Student: The target is competence protein ComFB from Paenibacillus ferrarius, possibly just one domain of it. Its sequence is: MVELLENLEEVLIGDEGVLISLRMGDGLNKGKVEEACTILDKLAIMWSETDSIPKKAVDLFINIYPVLMTSQEHYSEHEAREIMDAADQLMIKVINCVNP
The starting binder is a nanobody, a small antibody domain that binds mainly through three loops, CDR1 to CDR3: QVQLQESGGGLVQAGGSLRLSCAASGRIDSKYVMAWFRQTPGKEREFVAAISWSKGRTLYADSVKGRLTISRGNAKNTVSLQMNVLKPDDTAVYYCAATHVDEDDDYIYWGQGTQVTVSS

The two are predicted to dock like this:
Amino acid sequence: MVELLENLEEVLIGDEGVLISLRMGDGLNKGKVEEACTILDKLAIMWSETDSIPKKAVDLFINIYPVLMTSQEHYSEHEAREIMDAADQLMIKVINCVNP
Amino acid sequence: QVQLQESGGGLVQAGGSLRLSCAASGRIDSKYVMAWFRQTPGKEREFVAAISWSKGRTLYADSVKGRLTISRGNAKNTVSLQMNVLKPDDTAVYYCAATHVDEDDDYIYWGQGTQVTVSS
């Protein structure tokens, strides 16, 4: 799980990561959104048998929605819609990781 | 050590159903995740479905959602894969796999596999 969480961090805030690309004006990296969703699905099933998740996971999770929400205002109407769809998709996956 | 044994494979007509079972021997506790993978010759193993042992949470590959169902089996220490509306593309060797949630993201225990053949 440490490696899986490190991969999630890279996909979200590494080079060309979802959150970084939006901040840099490079748009929504849809490939990395799909990768993040896959990693989150794996984490959700593994964490379903534990009572806790790492603080790094919490730090990543609490920043996803705010960054996407603030970023979409700087893009075209079409791009903003895609960004908000990705935010909804990612947050469903995050919720599955933290559900008791 | 955990040992896994698949059963229930065979030949079935397209549109038919088949139920695979995986029996685990050795120590299985609440921190295990059980899964099914499948493999066709010349390709890498493909994830099919997983279930967490204690909580019963499931995850499915997109290619099988709505047709295949993973569950805890009726017998002690078993998992089942119910396979409905089978297609020729489902033809593969199906492997049972397991990991402990404290391991890195790889499945480390594997069965020998059971052949599923779907004829048109």
What is the site like?

Tutor: It joins helices and loops. Ile45 and Met46 offer greasy surface, with Ala44 and Ser48 nearby. Glu49 and Asp51 make the next loop acidic, while Asn96 and Asn99 near the chain's end offer polar groups. Met1 and Val2 lie at the edge. Residues are numbered straight along each chain, not by an antibody scheme. Structures and binding effects alike are computed, not measured, and may be mistaken.

Student: The first variant changes Thr99 to Ile in CDR3. What happens?

Tutor: The starting design has no trustworthy docked arrangement, so no contact can be assigned to Thr99. The variant is predicted to bind better and becomes the best design so far. Ile99 now rests against the target's Met46, probably because two greasy side chains suit each other.

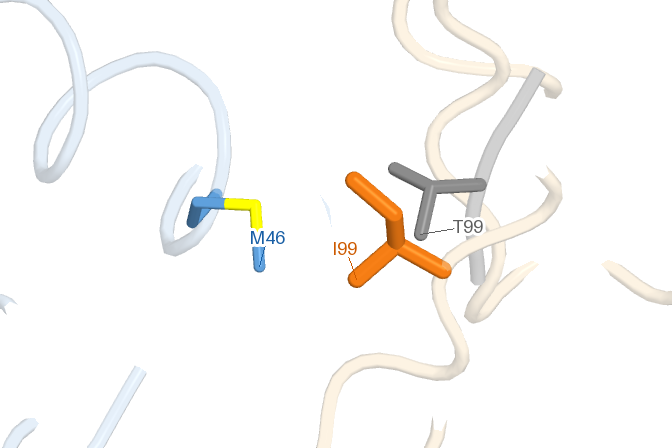
Thr99 to Ile, with the old side chain in gray, the new one in orange and the target's Met46 in blue. Only one of the repeated predictions is pictured each time, with dashes for its possible hydrogen bonds; the description keeps to bonds found in a majority of the models.

Student: Next come three CDR2 edits: Ala50 to Gly, Arg57 to Lys and Leu59 to Val.

Tutor: Before the edits, Ala50 grazes Ile45, Arg57 lies against Ser48, and Leu59 touches Asp41, Lys42 and Ile45. Predicted affinity rises, and all three edits are kept. Lys57 stays on Ser48 and adds hydrogen bonds to Asn96 and Asn99; Val59 touches Ala44 instead of Lys42. The new polar bonds may contribute, but the edits' effects can't be separated here.

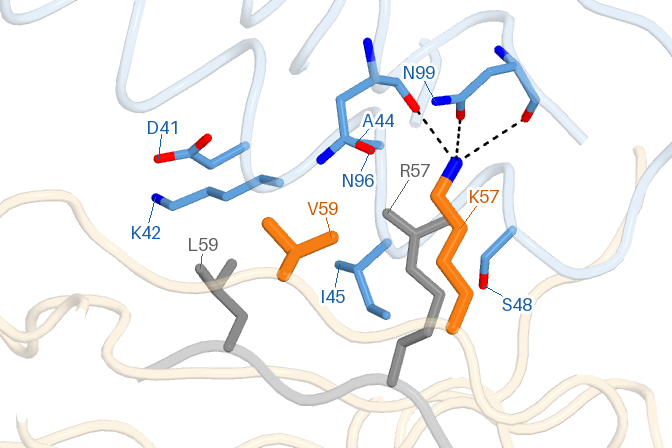
Arg57 to Lys and Leu59 to Val, near the target's Asp41, Lys42, Ala44, Ile45, Ser48, Asn96 and Asn99.

Student: What about Lys55 to Arg in CDR2 with Asp102 to Glu in CDR3?

Tutor: Lys55 bonds to Glu49 through its backbone, while its side chain forms a salt bridge with Asp51. Asp102 has no lasting contact with the target. Together the edits are expected to help, and they carry forward. Arg55 keeps those contacts and adds a salt bridge with Glu49 and a hydrogen bond to the backbone of Thr50. Glu102 only grazes Met1. A positive charge suits this acidic loop, though the pair was not split.

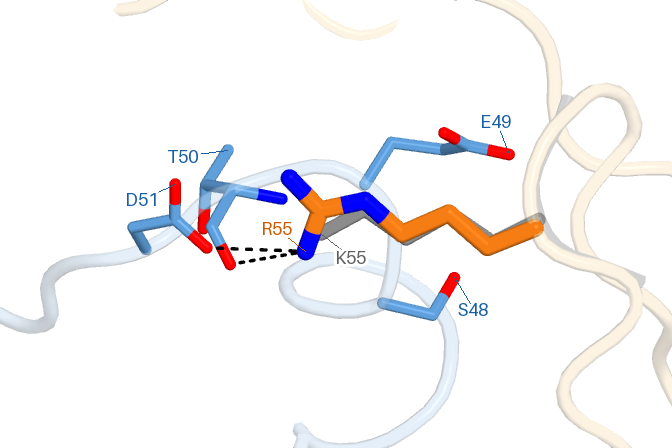
Lys55 to Arg, near the target's Ser48, Glu49, Thr50 and Asp51.

Student: Then Tyr32 to Met in CDR1, with Ser54 to Lys and Val59 to Ala in CDR2?

Tutor: Tyr32 lightly touches Glu49, Ser54 bonds to it through its backbone, and Val59 covers Asp41, Ala44 and Ile45. This variant is expected to be a weaker binder, so the best design so far stands. Positions 32 and 54 keep their contacts, but Ala59 reaches only Ile45. Its smaller side chain may leave greasy surface uncovered, although three edits changed at once.

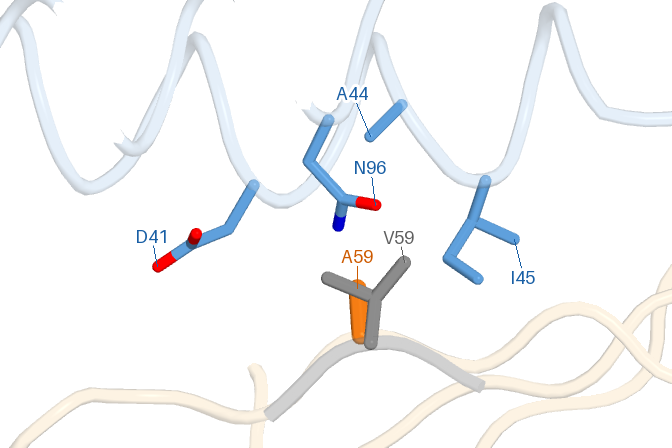
Val59 to Ala, near the target's Asp41, Ala44, Ile45 and Asn96.

Student: Suppose Gly50 goes to Ala, Val59 to Leu, and Ile108 in CDR3 to Ala.

Tutor: Gly50 skims Ile45, Val59 covers Asp41, Ala44 and Ile45, and Ile108 makes no steady contact. The combination is predicted to bind much worse and is dropped. Leu59 keeps only Ile45, and framework residue Phe47 loses Asp41 and Lys42. Extra bulk at 50 and 59 may fit poorly, but this variant can't say which edit matters.

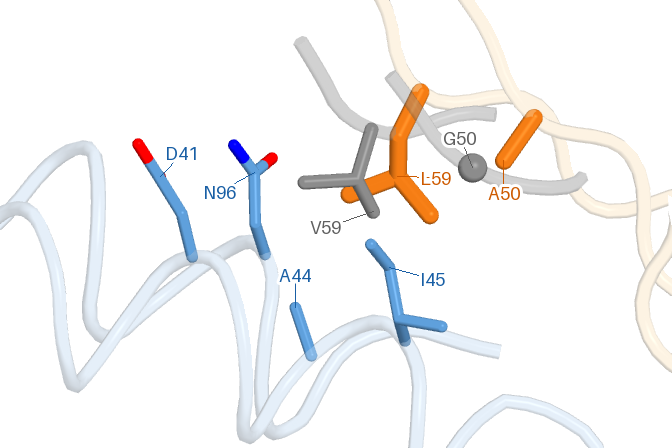
Gly50 to Ala and Val59 to Leu, near the target's Asp41, Ala44, Ile45 and Asn96.

Student: How about Met34 to Phe in CDR1, Trp53 to Val in CDR2, and again Ile108 to Ala?

Tutor: Met34 and Ile108 have no steady contact; Trp53 bonds to Glu49 through its backbone. Taken together, these edits are predicted to boost binding, and all three are kept. Val53 retains the backbone bond. Elsewhere, Lys31 now bonds to the backbone of Glu49, and Asp105 pairs with Met1, backbone to backbone, though Arg55 loses its salt bridge with Glu49. The contacts don't show which edit helps.

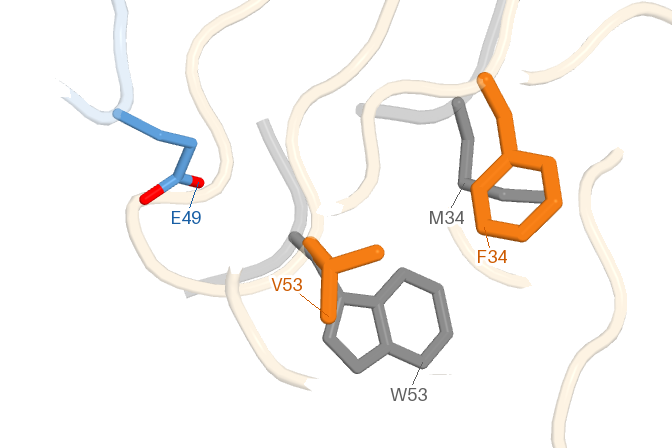
Met34 to Phe and Trp53 to Val, near the target's Glu49.

Student: Now a single edit in CDR2, Ser54 to Gly.

Tutor: Ser54 bonds to Glu49 through its backbone. With Gly there, the design is predicted to bind better, and it becomes the best design so far. Gly54 makes the same backbone bond, so the contacts don't explain the gain.

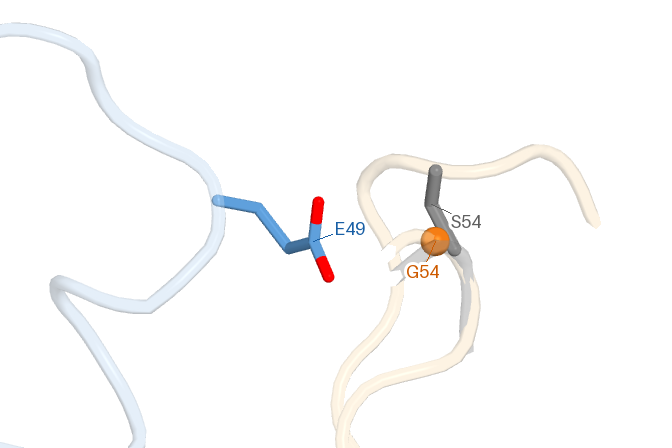
Ser54 to Gly, near the target's Glu49.

Student: Gly50 to Ala and Val59 to Leu return, this time with Val101 to Thr in CDR3. Does the new partner matter?

Tutor: Gly50 and Val59 have the contacts described before, and Val101 sits on Met46. Predicted affinity falls sharply, so the edits are not kept. Thr101 stays on Met46, but Leu59 shifts to Ala44 and Asn96, leaving Asp41 and Ile45. Since Ala50 and Leu59 have now accompanied two large drops, added bulk at one or both is a reasonable suspect.

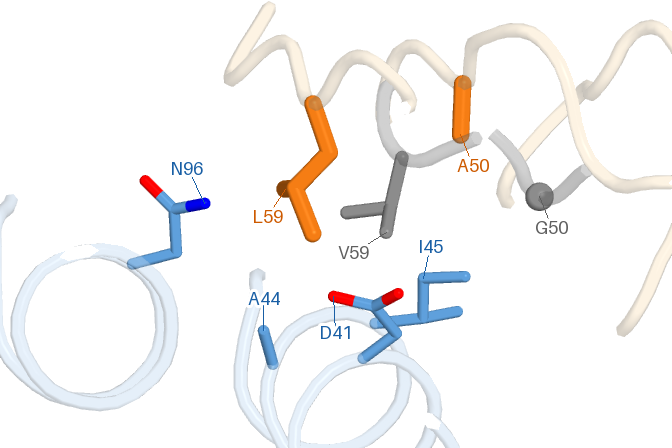
Gly50 to Ala and Val59 to Leu, near the target's Asp41, Ala44, Ile45 and Asn96.

Student: What if Ile99 alone goes back to Thr?

Tutor: Ile99 lies against Met46. The reversal is expected to hurt, and Ile99 stays. Thr99 still touches Met46, but it is more polar and probably a poorer partner for that greasy side chain. Asp105 also loses its side-chain bonds to Met1 and Val2.

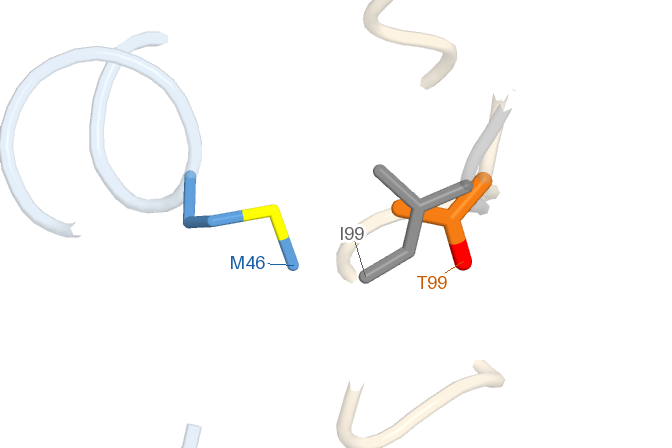
Ile99 to Thr, near the target's Met46.

Student: Next, Ser30 to Lys in CDR1, Lys57 to Ile in CDR2 and Asp105 to Ile in CDR3.

Tutor: Ser30 skims Glu49. Lys57 rests on Ser48 and bonds to Asn96 and Asn99, while Asp105 bonds to Met1 and Val2. The variant is expected to be a much weaker binder and is set aside. Ile57 keeps only Ser48, and Ile105 keeps only its backbone pairing with Met1. Greasy side chains can't replace the lost hydrogen bonds, a likely but unseparated cause.

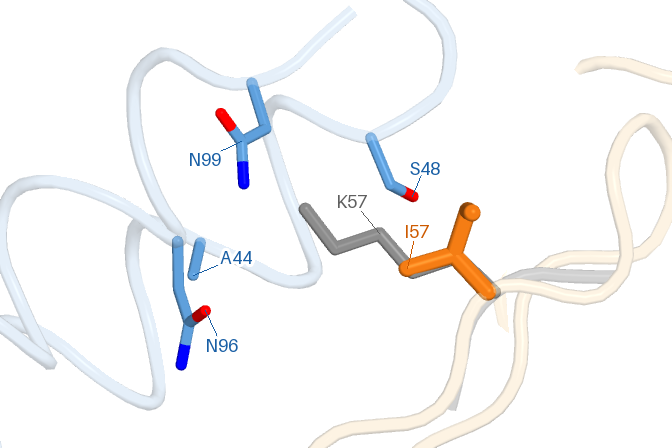
Lys57 to Ile, near the target's Ala44, Ser48, Asn96 and Asn99.

Student: And Gly50 to Gln by itself?

Tutor: Gly50 lightly touches Ile45. The edit is predicted to diminish binding greatly, so Gly50 remains. No reliable docked arrangement emerges, and no new contacts can be read. Gln is much larger and more polar than Gly, which may suit this spot beside Ile45 badly.

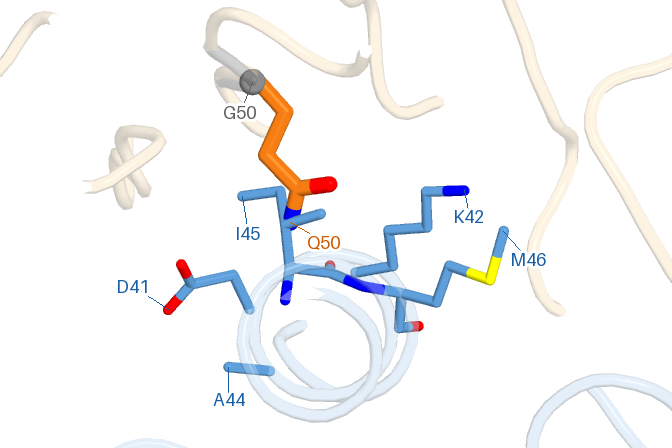
Gly50 to Gln, laid onto the earlier design's docked position, near the target's Asp41, Lys42, Ala44, Ile45 and Met46.

Student: Try Val33 to Leu in CDR1, Gly54 to Asn in CDR2 and Ile99 to Ala in CDR3.

Tutor: Val33 sits on Ile45, Gly54 makes its backbone bond to Glu49, and Ile99 covers Met46. Binding is predicted to be much worse, and the best design so far is unchanged. Leu33 gains Met46 and Asn54 keeps the backbone bond, but Ala99 merely brushes Met46. The smaller side chain may be part of the problem; the other edits can't be cleared.

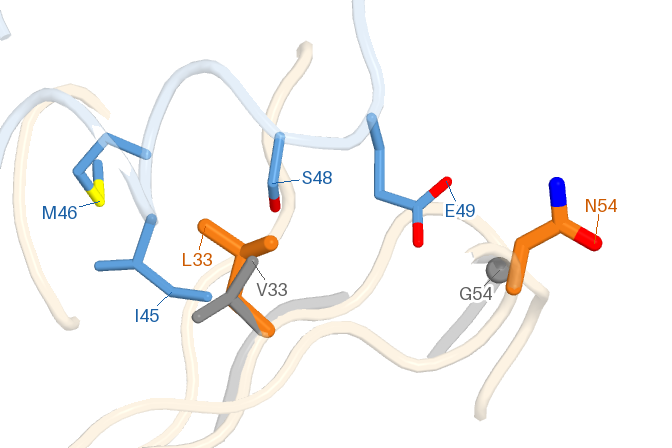
Val33 to Leu and Gly54 to Asn, near the target's Ile45, Met46, Ser48 and Glu49.

Student: What about Val53 to Asp and Lys57 to Thr in CDR2, plus Ile99 to Tyr in CDR3?

Tutor: Val53 lies near Glu49, Lys57 serves Ser48, Asn96 and Asn99, and Ile99 covers Met46. Together the edits are expected to hurt badly, and none is kept. The prediction finds no dependable docking. Asp53 would put a negative charge near Glu49, a plausible handicap, but the blame can't be divided.

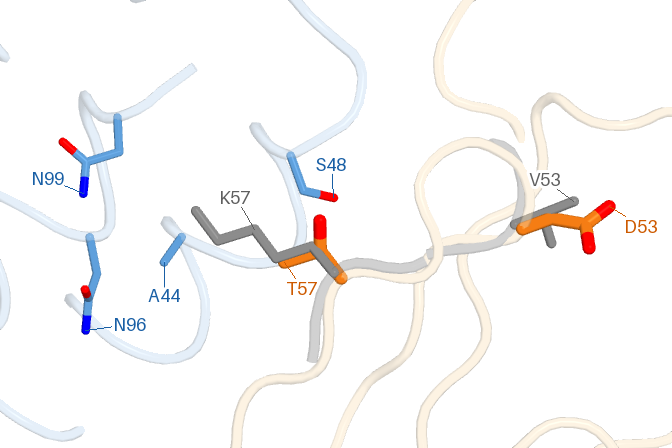
Val53 to Asp and Lys57 to Thr, near the target's Ala44, Ser48, Asn96 and Asn99.

Student: Another single edit in CDR2: Ser52 to Phe.

Tutor: Ser52 touches Glu49 and hydrogen-bonds to it. Predicted affinity drops steeply with Phe, so Ser52 stays. Again no docked arrangement can be trusted. Phe is bulky and its side chain can't supply Ser's hydrogen bond, which probably matters beside a charged residue.

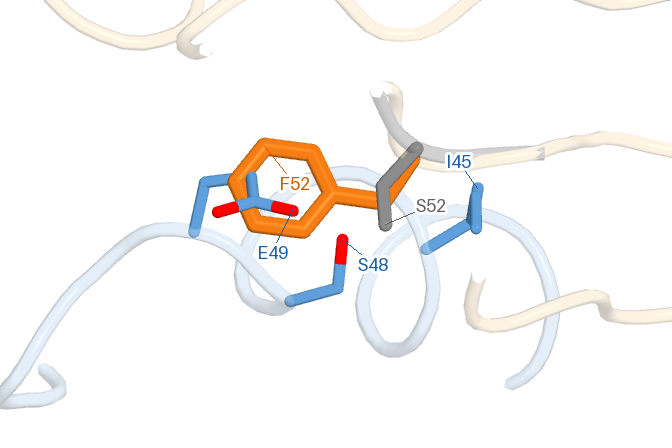
Ser52 to Phe, laid onto the earlier design's docked position, near the target's Ile45, Ser48 and Glu49.

Student: Could Val59 to Tyr work, also alone?

Tutor: Val59 covers Asp41, Ala44 and Ile45. The Tyr variant is predicted to bind much worse, and Val59 is retained. Tyr59 touches Ala44, Ile45 and Ser48 and bonds to the backbone of Ala44, but Lys57 loses its bonds to Asn96. Tyr is probably too large here, despite its new bond.

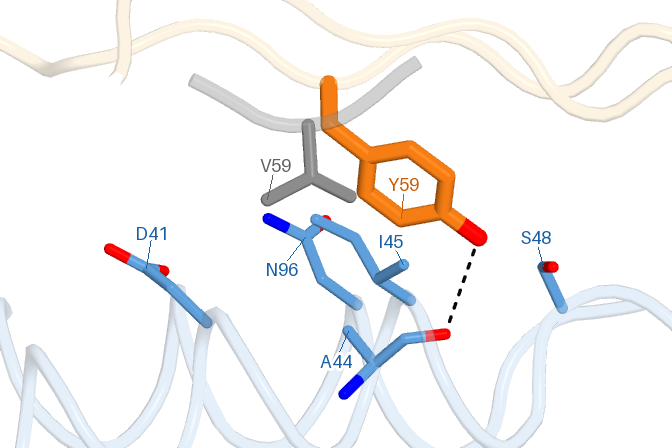
Val59 to Tyr, near the target's Asp41, Ala44, Ile45, Ser48 and Asn96.

Student: Then Ser30 to Leu in CDR1, with Ile99 to Arg and Asp105 to His in CDR3.

Tutor: Ser30 skims Glu49, Ile99 covers Met46, and Asp105 bonds to Met1 and Val2. This is expected to be a far weaker binder, so the edits are discarded. Arg99 still touches Met46, but His105 only grazes Met1, and Val101 and Tyr107 leave Met46. Charge at 99 and the loss of Asp105's bonds are both possible causes.

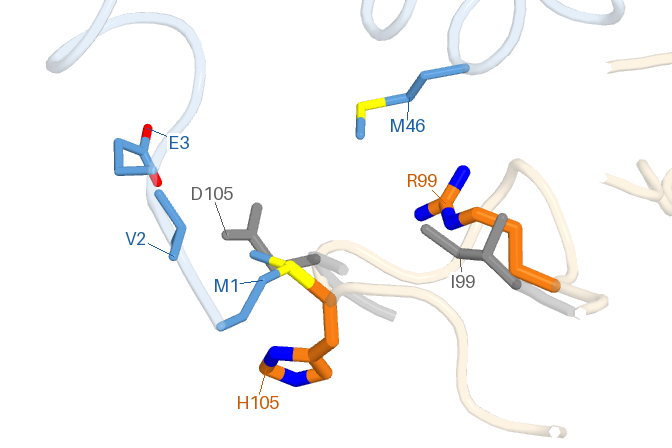
Ile99 to Arg and Asp105 to His, near the target's Met1, Val2, Glu3 and Met46.

Student: And Ser30 to Gly with Gly54 back to Ser?

Tutor: Ser30 skims Glu49, and Gly54 bonds to it through its backbone. Predicted binding is about the same, so the best design so far stays in place. Both contacts persist, which fits the flat result.

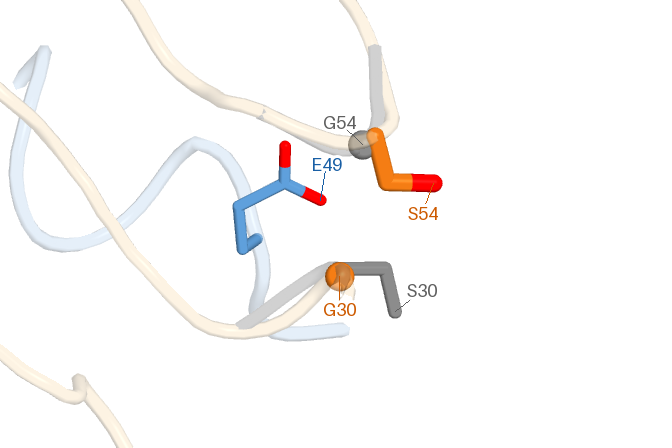
Ser30 to Gly and Gly54 to Ser, near the target's Glu49.

Student: Which design is the overall best?

Tutor: The one carrying Ser54 to Gly on top of the earlier kept edits. It is predicted to bind much better than the start: QVQLQESGGGLVQAGGSLRLSCAASGRIDSKYVFAWFRQTPGKEREFVAGISVGRGKTVYADSVKGRLTISRGNAKNTVSLQMNVLKPDDTAVYYCAAIHVEEDDDYAYWGQGTQVTVSS

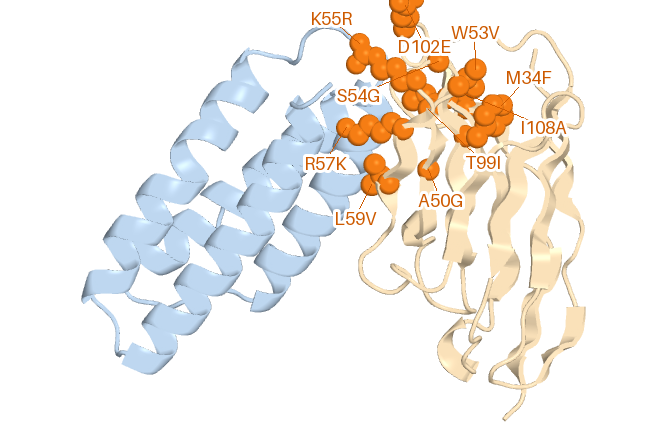
The whole final complex, with the target pale blue, the binder pale orange and the side chains that differ from the start as orange spheres.

Student: So what does this target want from a binder?

Tutor: The predictions favor a medium-sized greasy residue at 59: Val does better than Tyr alone, and better than Ala or Leu in combinations. They favor Gly at 50, where Gln fails alone and Ala fails alongside Leu59. Position 99 wants a greasy side chain against Met46. Ile beats Thr in both directions, while Ala, Tyr and Arg appear only in losing combinations.

Near acidic Glu49 and Asp51, a small polar Ser52 and a positive Arg55 look suitable. Avoid Phe at 52 and, more tentatively, a negative charge at 53. Position 54 tolerates Gly or Ser, since its bond comes from the backbone; Gly's advantage is uncertain. Lys57 and Asp105 offer hydrogen bonds to Asn96 and Asn99, and to Met1 and Val2, respectively. Keeping them seems wise, though their replacements were tried only alongside other edits.